The target is a ferredoxin from Candidatus Woesearchaeota, possibly a single domain of the full protein. The binder is a 122-residue nanobody, numbered sequentially along its chain.

Target sequence: MGAVKFKDTVIPVEDGEPIRDACEQLGVPFGCRSGLCGTCMITIEEGENNLTELTPEEESMDRDRKHRLACQTQIRQNSITITFDEV

Starting nanobody: QVQLQESGGGLVQAGDSLRLSCTTSGSISSFFLVGWFRQAPGEEREFGASILSSGRTVYADSVKGRFTISRDNAKNTVYLQMNSLKAEDTAVYYCAAYELSERTGTLAKEYWGQGTQVTVSS

Predicted structure:
């Protein structure tokens, strides 16, 4: 069982599952549902190796292991700590 | 405060081309991403194309091969060249721009234009 952590908030995420719902609950913006607009950006402070590999969509958006799209990313195992601007 | 202004929309026939422009009041180079979205009546707004600060472009499958996004930094303008237009391309086209936060490396602020109508008759 892993988790997505932001500040003092921890949202559990099962191993192998997408982080989208957890990130949305934490307040990450989602401007489109296609994953192509880039609005769901998050920065991984800790645990970037616990995530699945970059998707072609993320590569098209010039993402890297620490700068992910929440709508494209799954936890392989364990936890991640993220940051983003709350507006 | 940044403002975006779209132009170039209009009424055309299927198979025609149009070129949309999105001019910014600030420096276009300050945005991480500038993109075009479109919304047909009664439908959700959908992504069309974007250009990143690196110059990389991204296209929705529905427009790939027909639309080309480009940028002219000296004119603070992003263009959308729309070729081989179809009736299903009829929509209001919106320009949007996004800045990155220096603090977090994620999107900090989004700006939207008022939209420009594109109507493609068959």
């Amino acid at each position: 069982m892993g988790a997505v952590k932001f500040k003092d908030t921890v949202i559990p995420v099962e191993d192998g599952e997408p982080i989208r719902d957890a990130c949305e609950q934490l307040g990450v913006p989602f401007g489109c549902r296609s994953g192509l607009c880039g609005t769901c950006m998050i920065t991984i402070e800790e645990g970037e190796n616990n995530l699945t590999e970059l998707t072609p969509e993320e590569e098209s958006m010039d993402r890297d292991r620490k700068h992910r799209l929440a709508c494209q990313t799954q936890i392989r195992q364990n936890s991640i700590t993220i940051t983003f601007d709350e507006v | 405060q940044v403002q975006l202004q779209e132009s170039g929309g209009g009424l055309v026939q299927a198979g025609d081309s149009l070129r949309l422009s999105c001019t910014t009041s600030g420096s276009i180079s300050s945005f991480f991403l500038v993109g075009w979205f479109r919304q047909a009546p009664g439908e959700e707004r959908e992504f069309g194309a974007s250009i990143l600060s690196s110059g990389r472009t991204v296209y929705a499958d529905s427009v790939k091969g027909r639309f080309t996004i480009s940028r002219d930094n000296a004119k603070n303008t992003v263009y959308l060249q729309m070729n081989s237009l179809k009736a299903e391309d009829t929509a209001v086209y919106y320009c949007a721009a996004y800045e990155l936060s220096e603090r977090t490396g994620t999107l900090a602020k989004e700006y939207w234009g008022q939209g420009t109508q594109v109507t493609v008759s068959s």

The site on the target includes a loop around Leu36 and Cys37, a strand from Met41 to Thr43, a helix and loop from Glu59 to Arg63, and the tail around Phe84 and Asp85. All structures and binding outcomes here are computed, not measured. Each variant carries substitutions in the nanobody and is compared with the reference, the best design so far, which is initially the starting sequence.

Problem: What does F32Y, which adds a hydroxyl in CDR1, do to predicted binding?

Solution: It is predicted to be neutral, so the reference stays. Like phenylalanine, tyrosine rests against the target's Met41, and it adds hydrogen bonds to Arg63 and the Met61 backbone. The binder's Leu33 loses contact with Met61, however, which may offset the gain.

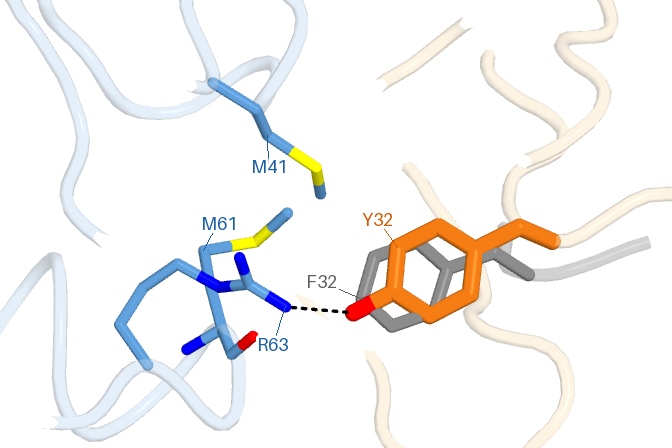
F32Y is shown with the old side chain in gray, the new one in orange, and target Met41, Met61 and Arg63 in blue. These views use one predicted model apiece and draw its polar contacts as dashes; the description keeps to bonds found in a majority of the models.

Problem: How does T104Y, a larger side chain in CDR3, fare?

Solution: It underperforms in silico and is dropped. Thr104 hydrogen-bonds to the target's Asp85, lies against Thr83 and Phe84, and bonds through the backbone to Thr43. The tyrosine variant cannot be placed reliably, perhaps because a ring suits this spot less well than a short polar group.

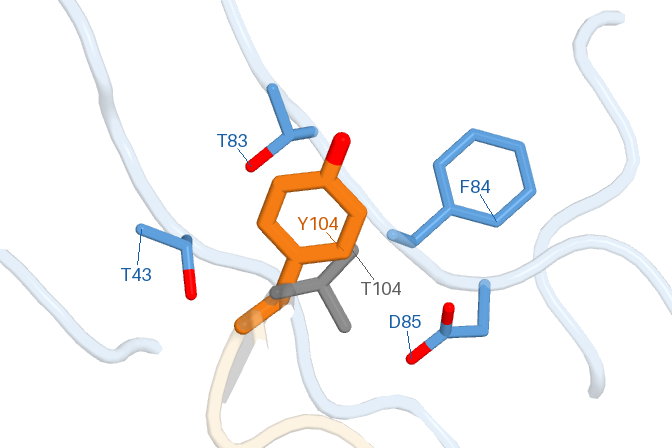
T104Y is shown with target Thr43, Thr83, Phe84 and Asp85.

Problem: What follows when G105R puts a long, charged side chain in CDR3?

Solution: The modelled interface holds steady, and the reference is unchanged. Glycine only grazes the target's Thr43 and His67. Arginine forms a salt bridge with Asp64 and hydrogen bonds with Asp62, Arg63 and His67, but it also brings its positive charge close to that of Arg63. Repulsion may cancel the benefit.

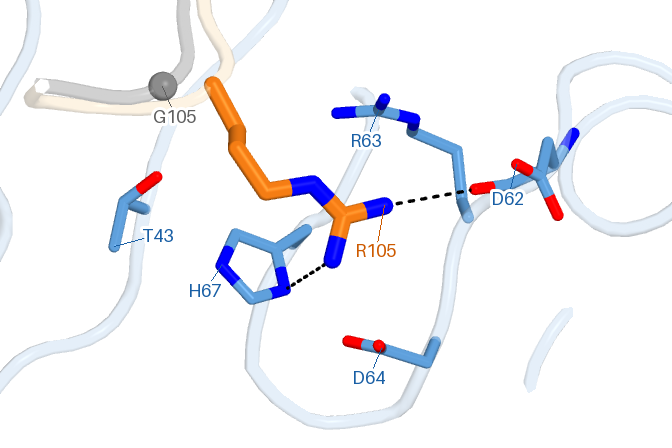
G105R is shown with target Thr43, Asp62, Arg63, Asp64 and His67.

Problem: What is the effect of shortening a CDR3 side chain with L100V?

Solution: The variant is a better predicted binder and becomes the reference. Leucine hardly reaches the target's Met41, whereas valine packs against it, although the binder's Leu33 loses its Met61 contact. The compact, branched side chain probably fits the methionine more closely.

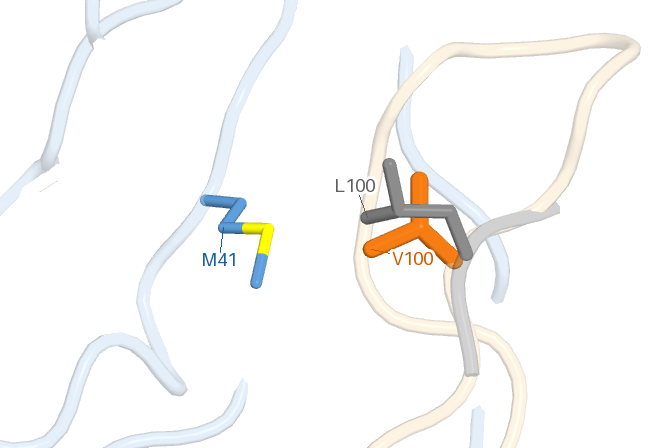
L100V is shown with target Met41.

Problem: How does CDR2 respond to the smaller, polar residue of L52T?

Solution: The modelled interface deteriorates sharply, and the reference keeps its leucine. Leu52 lies against both Met61 and Asp62 of the target, while threonine touches only Met61. It probably leaves too much of this surface uncovered.

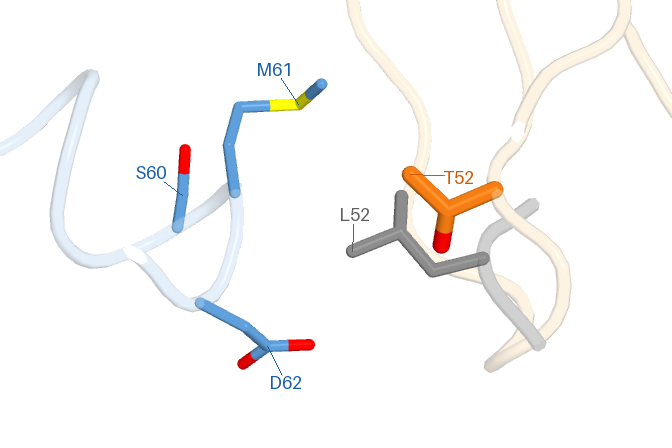
L52T is shown with target Ser60, Met61 and Asp62.

Problem: What about an aromatic residue there, with L52Y?

Solution: This is predicted to be strongly deleterious and is discarded. No dependable bound structure emerges to compare with leucine's packing on the target's Met61 and Asp62. Together with the threonine result, this suggests that the spot demands a particular shape.

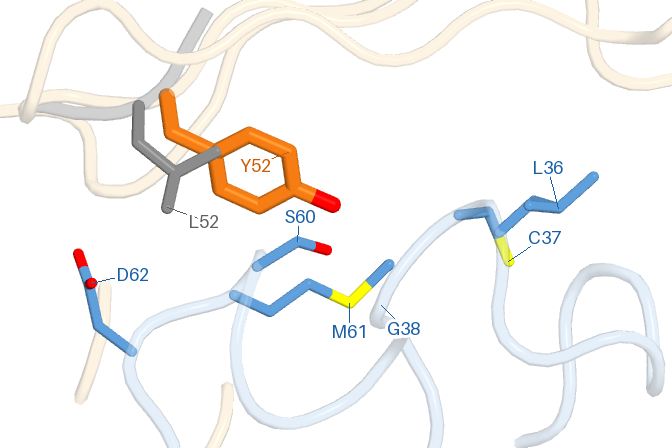
L52Y is shown with target Leu36, Cys37, Gly38, Ser60, Met61 and Asp62.

Problem: How do F32Y in CDR1 and L52F in CDR2 behave together?

Solution: The pair is expected to hurt badly, so the reference stands. In that reference, Phe32 and Leu52 both contact the target's Met61, but the variant's binding geometry is uncertain. Since F32Y alone was neutral earlier, suspicion falls on L52F, though it is not tested separately.

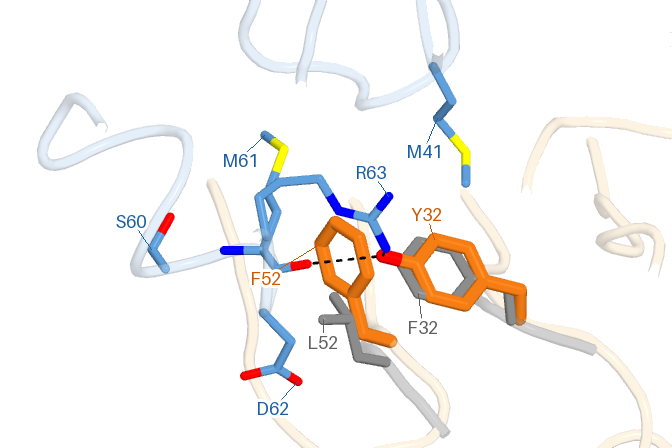
F32Y and L52F are shown with target Met41, Ser60, Met61, Asp62 and Arg63.

Problem: What happens with L52I in CDR2 plus Y98H in CDR3?

Solution: The variant is a far poorer predicted binder, with no reliable placement, and is set aside. Isoleucine moves the branch point of the side chain facing the target's Met61 and Asp62. Histidine shrinks the ring that lay against its Thr39. Either or both could be responsible.

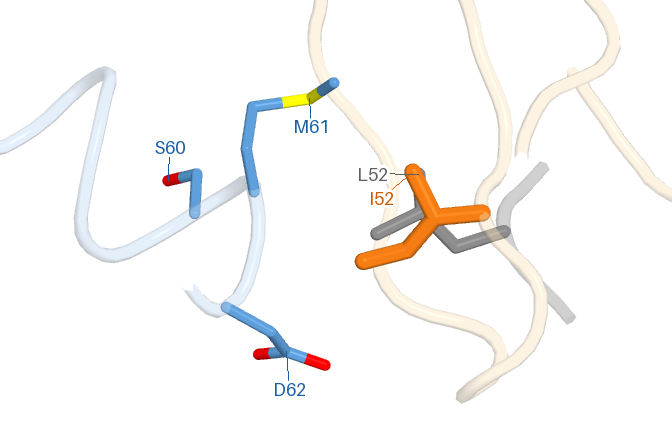
L52I, from the pair with Y98H, is shown with target Ser60, Met61 and Asp62.

Problem: What comes of combining F32Y with R56K in CDR2?

Solution: This variant outperforms the reference in silico and replaces it. Tyr32 keeps phenylalanine's contacts with the target's Met41, Met61 and Arg63 and adds a hydrogen bond to the Met61 backbone. Lys56 preserves arginine's salt bridge to Asp62 and its bond to the Glu59 backbone, but packs against Asp62 instead of Ser60. The binder's Val58 also gains contact with Met61. A closer fit around that methionine may explain the gain, which cannot be assigned to either substitution alone.

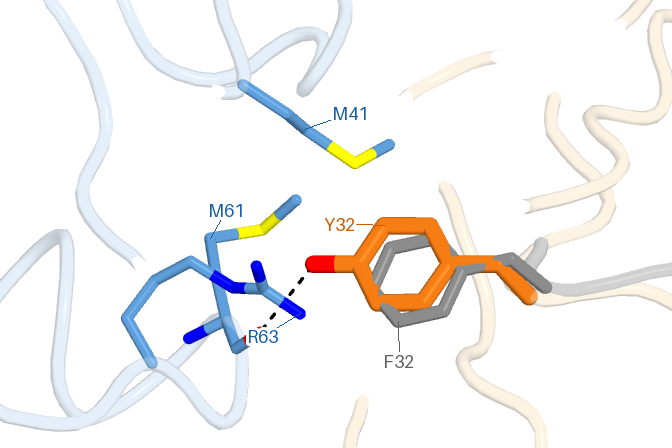
F32Y, from the pair with R56K, is shown with target Met41, Met61 and Arg63.

Problem: How does the design respond to two aromatic substitutions, L52F and T104Y?

Solution: It underperforms severely in silico, and neither is kept. Rings replace the leucine against the target's Met61 and the threonine bonded to its Asp85, and the complex cannot be modelled with confidence. T104Y was already unfavorable alone, so the share due to L52F is unknown.

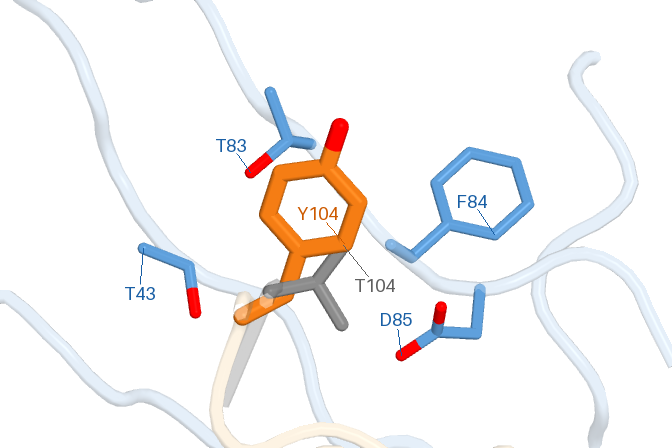
T104Y, from the pair with L52F, is shown with target Thr43, Thr83, Phe84 and Asp85.

Problem: What does enlarging a CDR1 residue with L33Y do?

Solution: It is expected to hurt greatly and is rejected. Leucine only brushes the target's Cys37 and Met61. Tyrosine packs against both, but the binder's Val58 loses its Met61 contact. The ring may disturb the surrounding fit, though these contacts do not fully explain so large a drop.

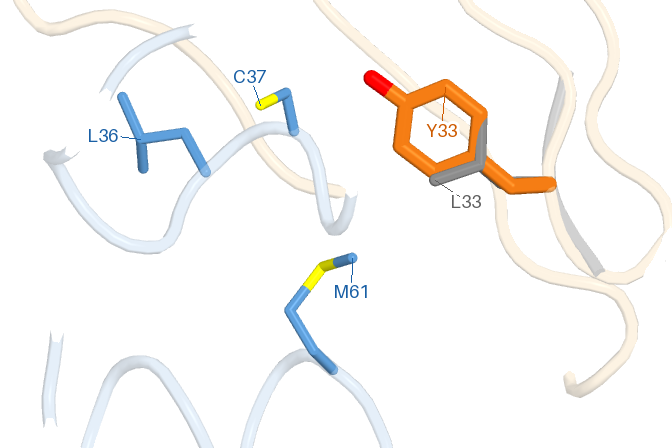
L33Y is shown with target Leu36, Cys37 and Met61.

Problem: How do the adjacent CDR3 substitutions T106M and L107N fare?

Solution: The modelled interface deteriorates markedly, so both original residues remain. Thr106 sits against the target's Met41, Ile42 and Phe84 and hydrogen-bonds to the Asp85 backbone, while Leu107 covers Thr39 and Met41. The variant has no trustworthy bound structure. Removing the hydroxyl, making the leucine position polar, or both could be the cause.

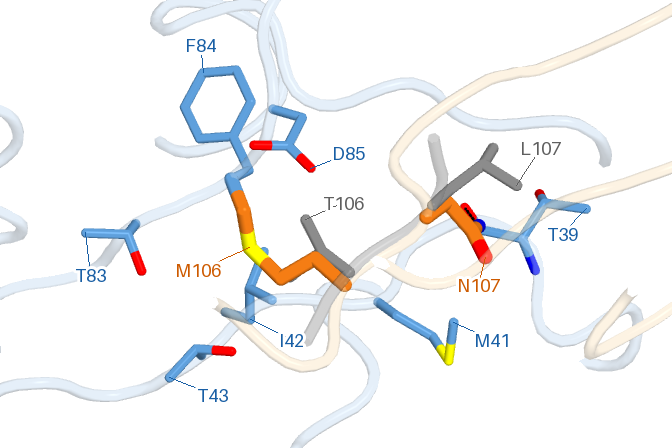
T106M and L107N are shown with target Thr39, Met41, Ile42, Thr43, Thr83, Phe84 and Asp85.

Problem: What results from adding a positive charge to CDR3 with A108K?

Solution: It is predicted to be beneficial, and the variant becomes the reference. Like alanine, lysine makes only glancing contact with the target's Asp85 and Val87. Elsewhere, the binder's Tyr98 gains a hydrogen bond to the Cys37 backbone and packs against Gly38. The effect may therefore be indirect, through a shift in the loop or long-range attraction to the acidic tail.

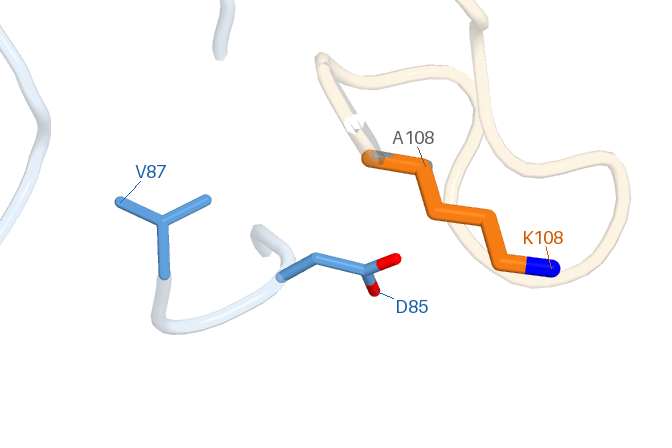
A108K is shown with target Asp85 and Val87.

Problem: What happens when V58I in CDR2 accompanies T104Y?

Solution: The variant is a poorer predicted binder and is not adopted. Isoleucine keeps valine's contacts with the target's Leu36 and Met61. Tyr104 retains the backbone bond to Thr43 and adds packing against Thr83, but lacks threonine's hydrogen bond to Asp85. The binder's Arg103 also loses its salt bridge to Asp85, although Thr106 gains a hydrogen bond there. Disruption around this aspartate would fit the result for T104Y alone.

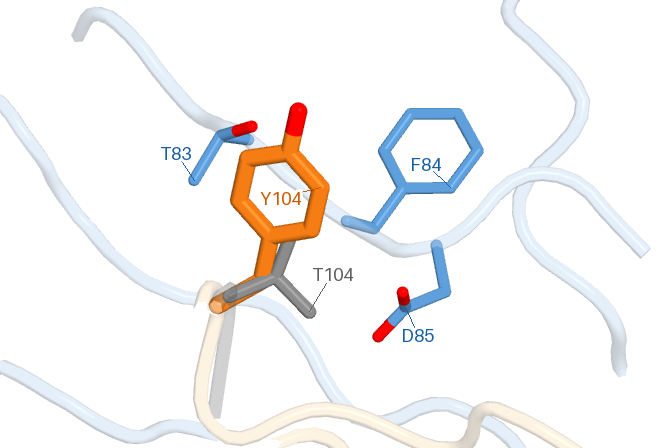
T104Y, from the pair with V58I, is shown with target Thr83, Phe84 and Asp85.

Problem: What is the effect of removing a negative charge from CDR3 with E110A?

Solution: It is predicted to be highly deleterious, so glutamate stays. Glu110 scarcely meets the target's Thr39, yet the alanine variant cannot be positioned with confidence. Direct contacts do not explain this; the glutamate may help support the loop's shape.

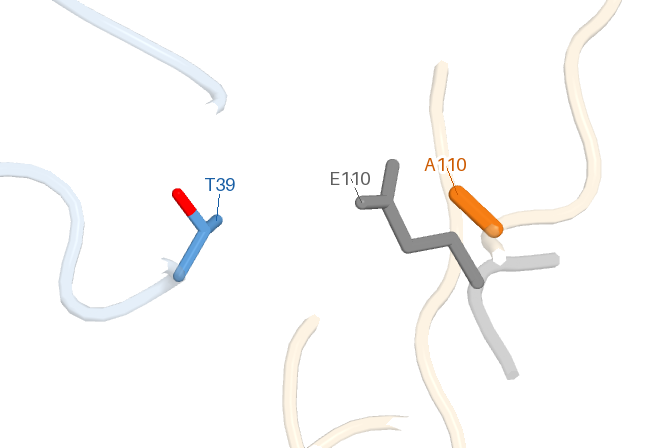
E110A is shown with target Thr39.

Problem: How does CDR2 respond to L52P?

Solution: The variant falls far below the reference in silico and is dropped. Proline has less reach than the leucine covering the target's Met61 and Asp62, and it constrains the backbone. Either could explain why no convincing complex forms in the prediction.

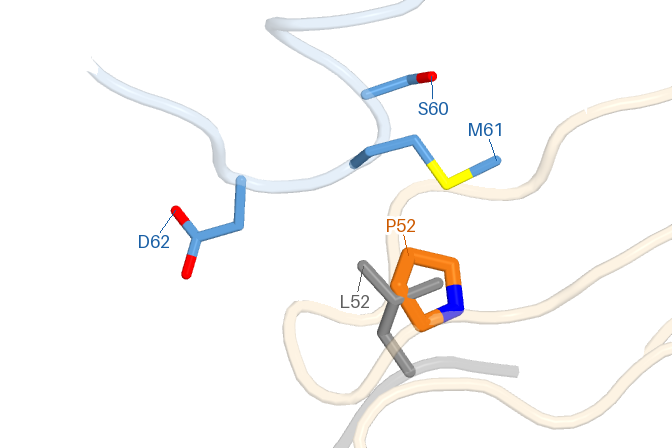
L52P is shown with target Ser60, Met61 and Asp62.

Problem: What do T104Y and E110A do together in CDR3?

Solution: They are expected to hurt substantially, leaving the reference unchanged. The variant gives up both the threonine bonded to the target's Asp85 and the glutamate near its Thr39, and its placement is unresolved. Each was unfavorable alone, and there is no sign of compensation.

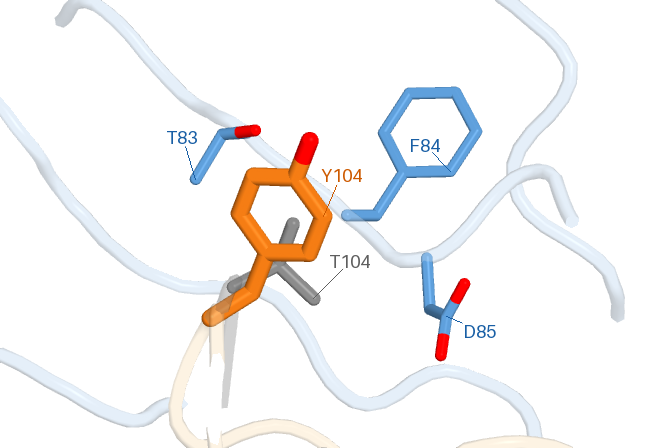
T104Y, from the pair with E110A, is shown with target Thr83, Phe84 and Asp85.

The best design overall carries F32Y, R56K, L100V and A108K. It is a much better predicted binder than the start, although confidence in its modelled interface is only moderate.

Final nanobody: QVQLQESGGGLVQAGDSLRLSCTTSGSISSFYLVGWFRQAPGEEREFGASILSSGKTVYADSVKGRFTISRDNAKNTVYLQMNSLKAEDTAVYYCAAYEVSERTGTLKKEYWGQGTQVTVSS

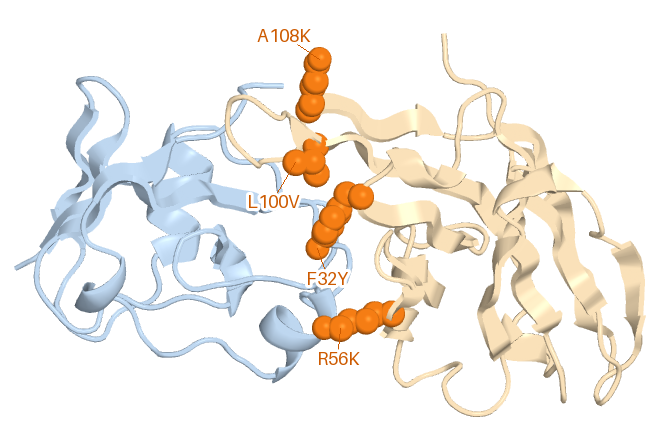
The final complex is shown with the target in pale blue, the binder in pale orange, and the substituted side chains as orange spheres.

For this target, the predictions favor well-fitted nonpolar contacts on its two exposed methionines. The binder's Val100, Thr106 and Leu107 cover Met41, Leu52 and Val58 cover Met61, and Tyr32 spans both. Its aromatic Phe37, Phe47 and Tyr98 meet the target's loop from Leu36 to Thr39.

The target's aspartates are paired with hydroxyls and positive charges in the models: Ser54 and Lys56 for Asp62, and Ser101, Arg103 and Thr104 for Asp85. Lysine is also favored at binder position 108, despite little direct contact.

The predictions argue against replacing the binder's Leu52, putting tyrosine at 33 or 104, trimming Glu110 to alanine, or combining T106M with L107N. They favor preserving the fit around the target's Met41, Met61 and Asp85 over simply adding bulk or contacts.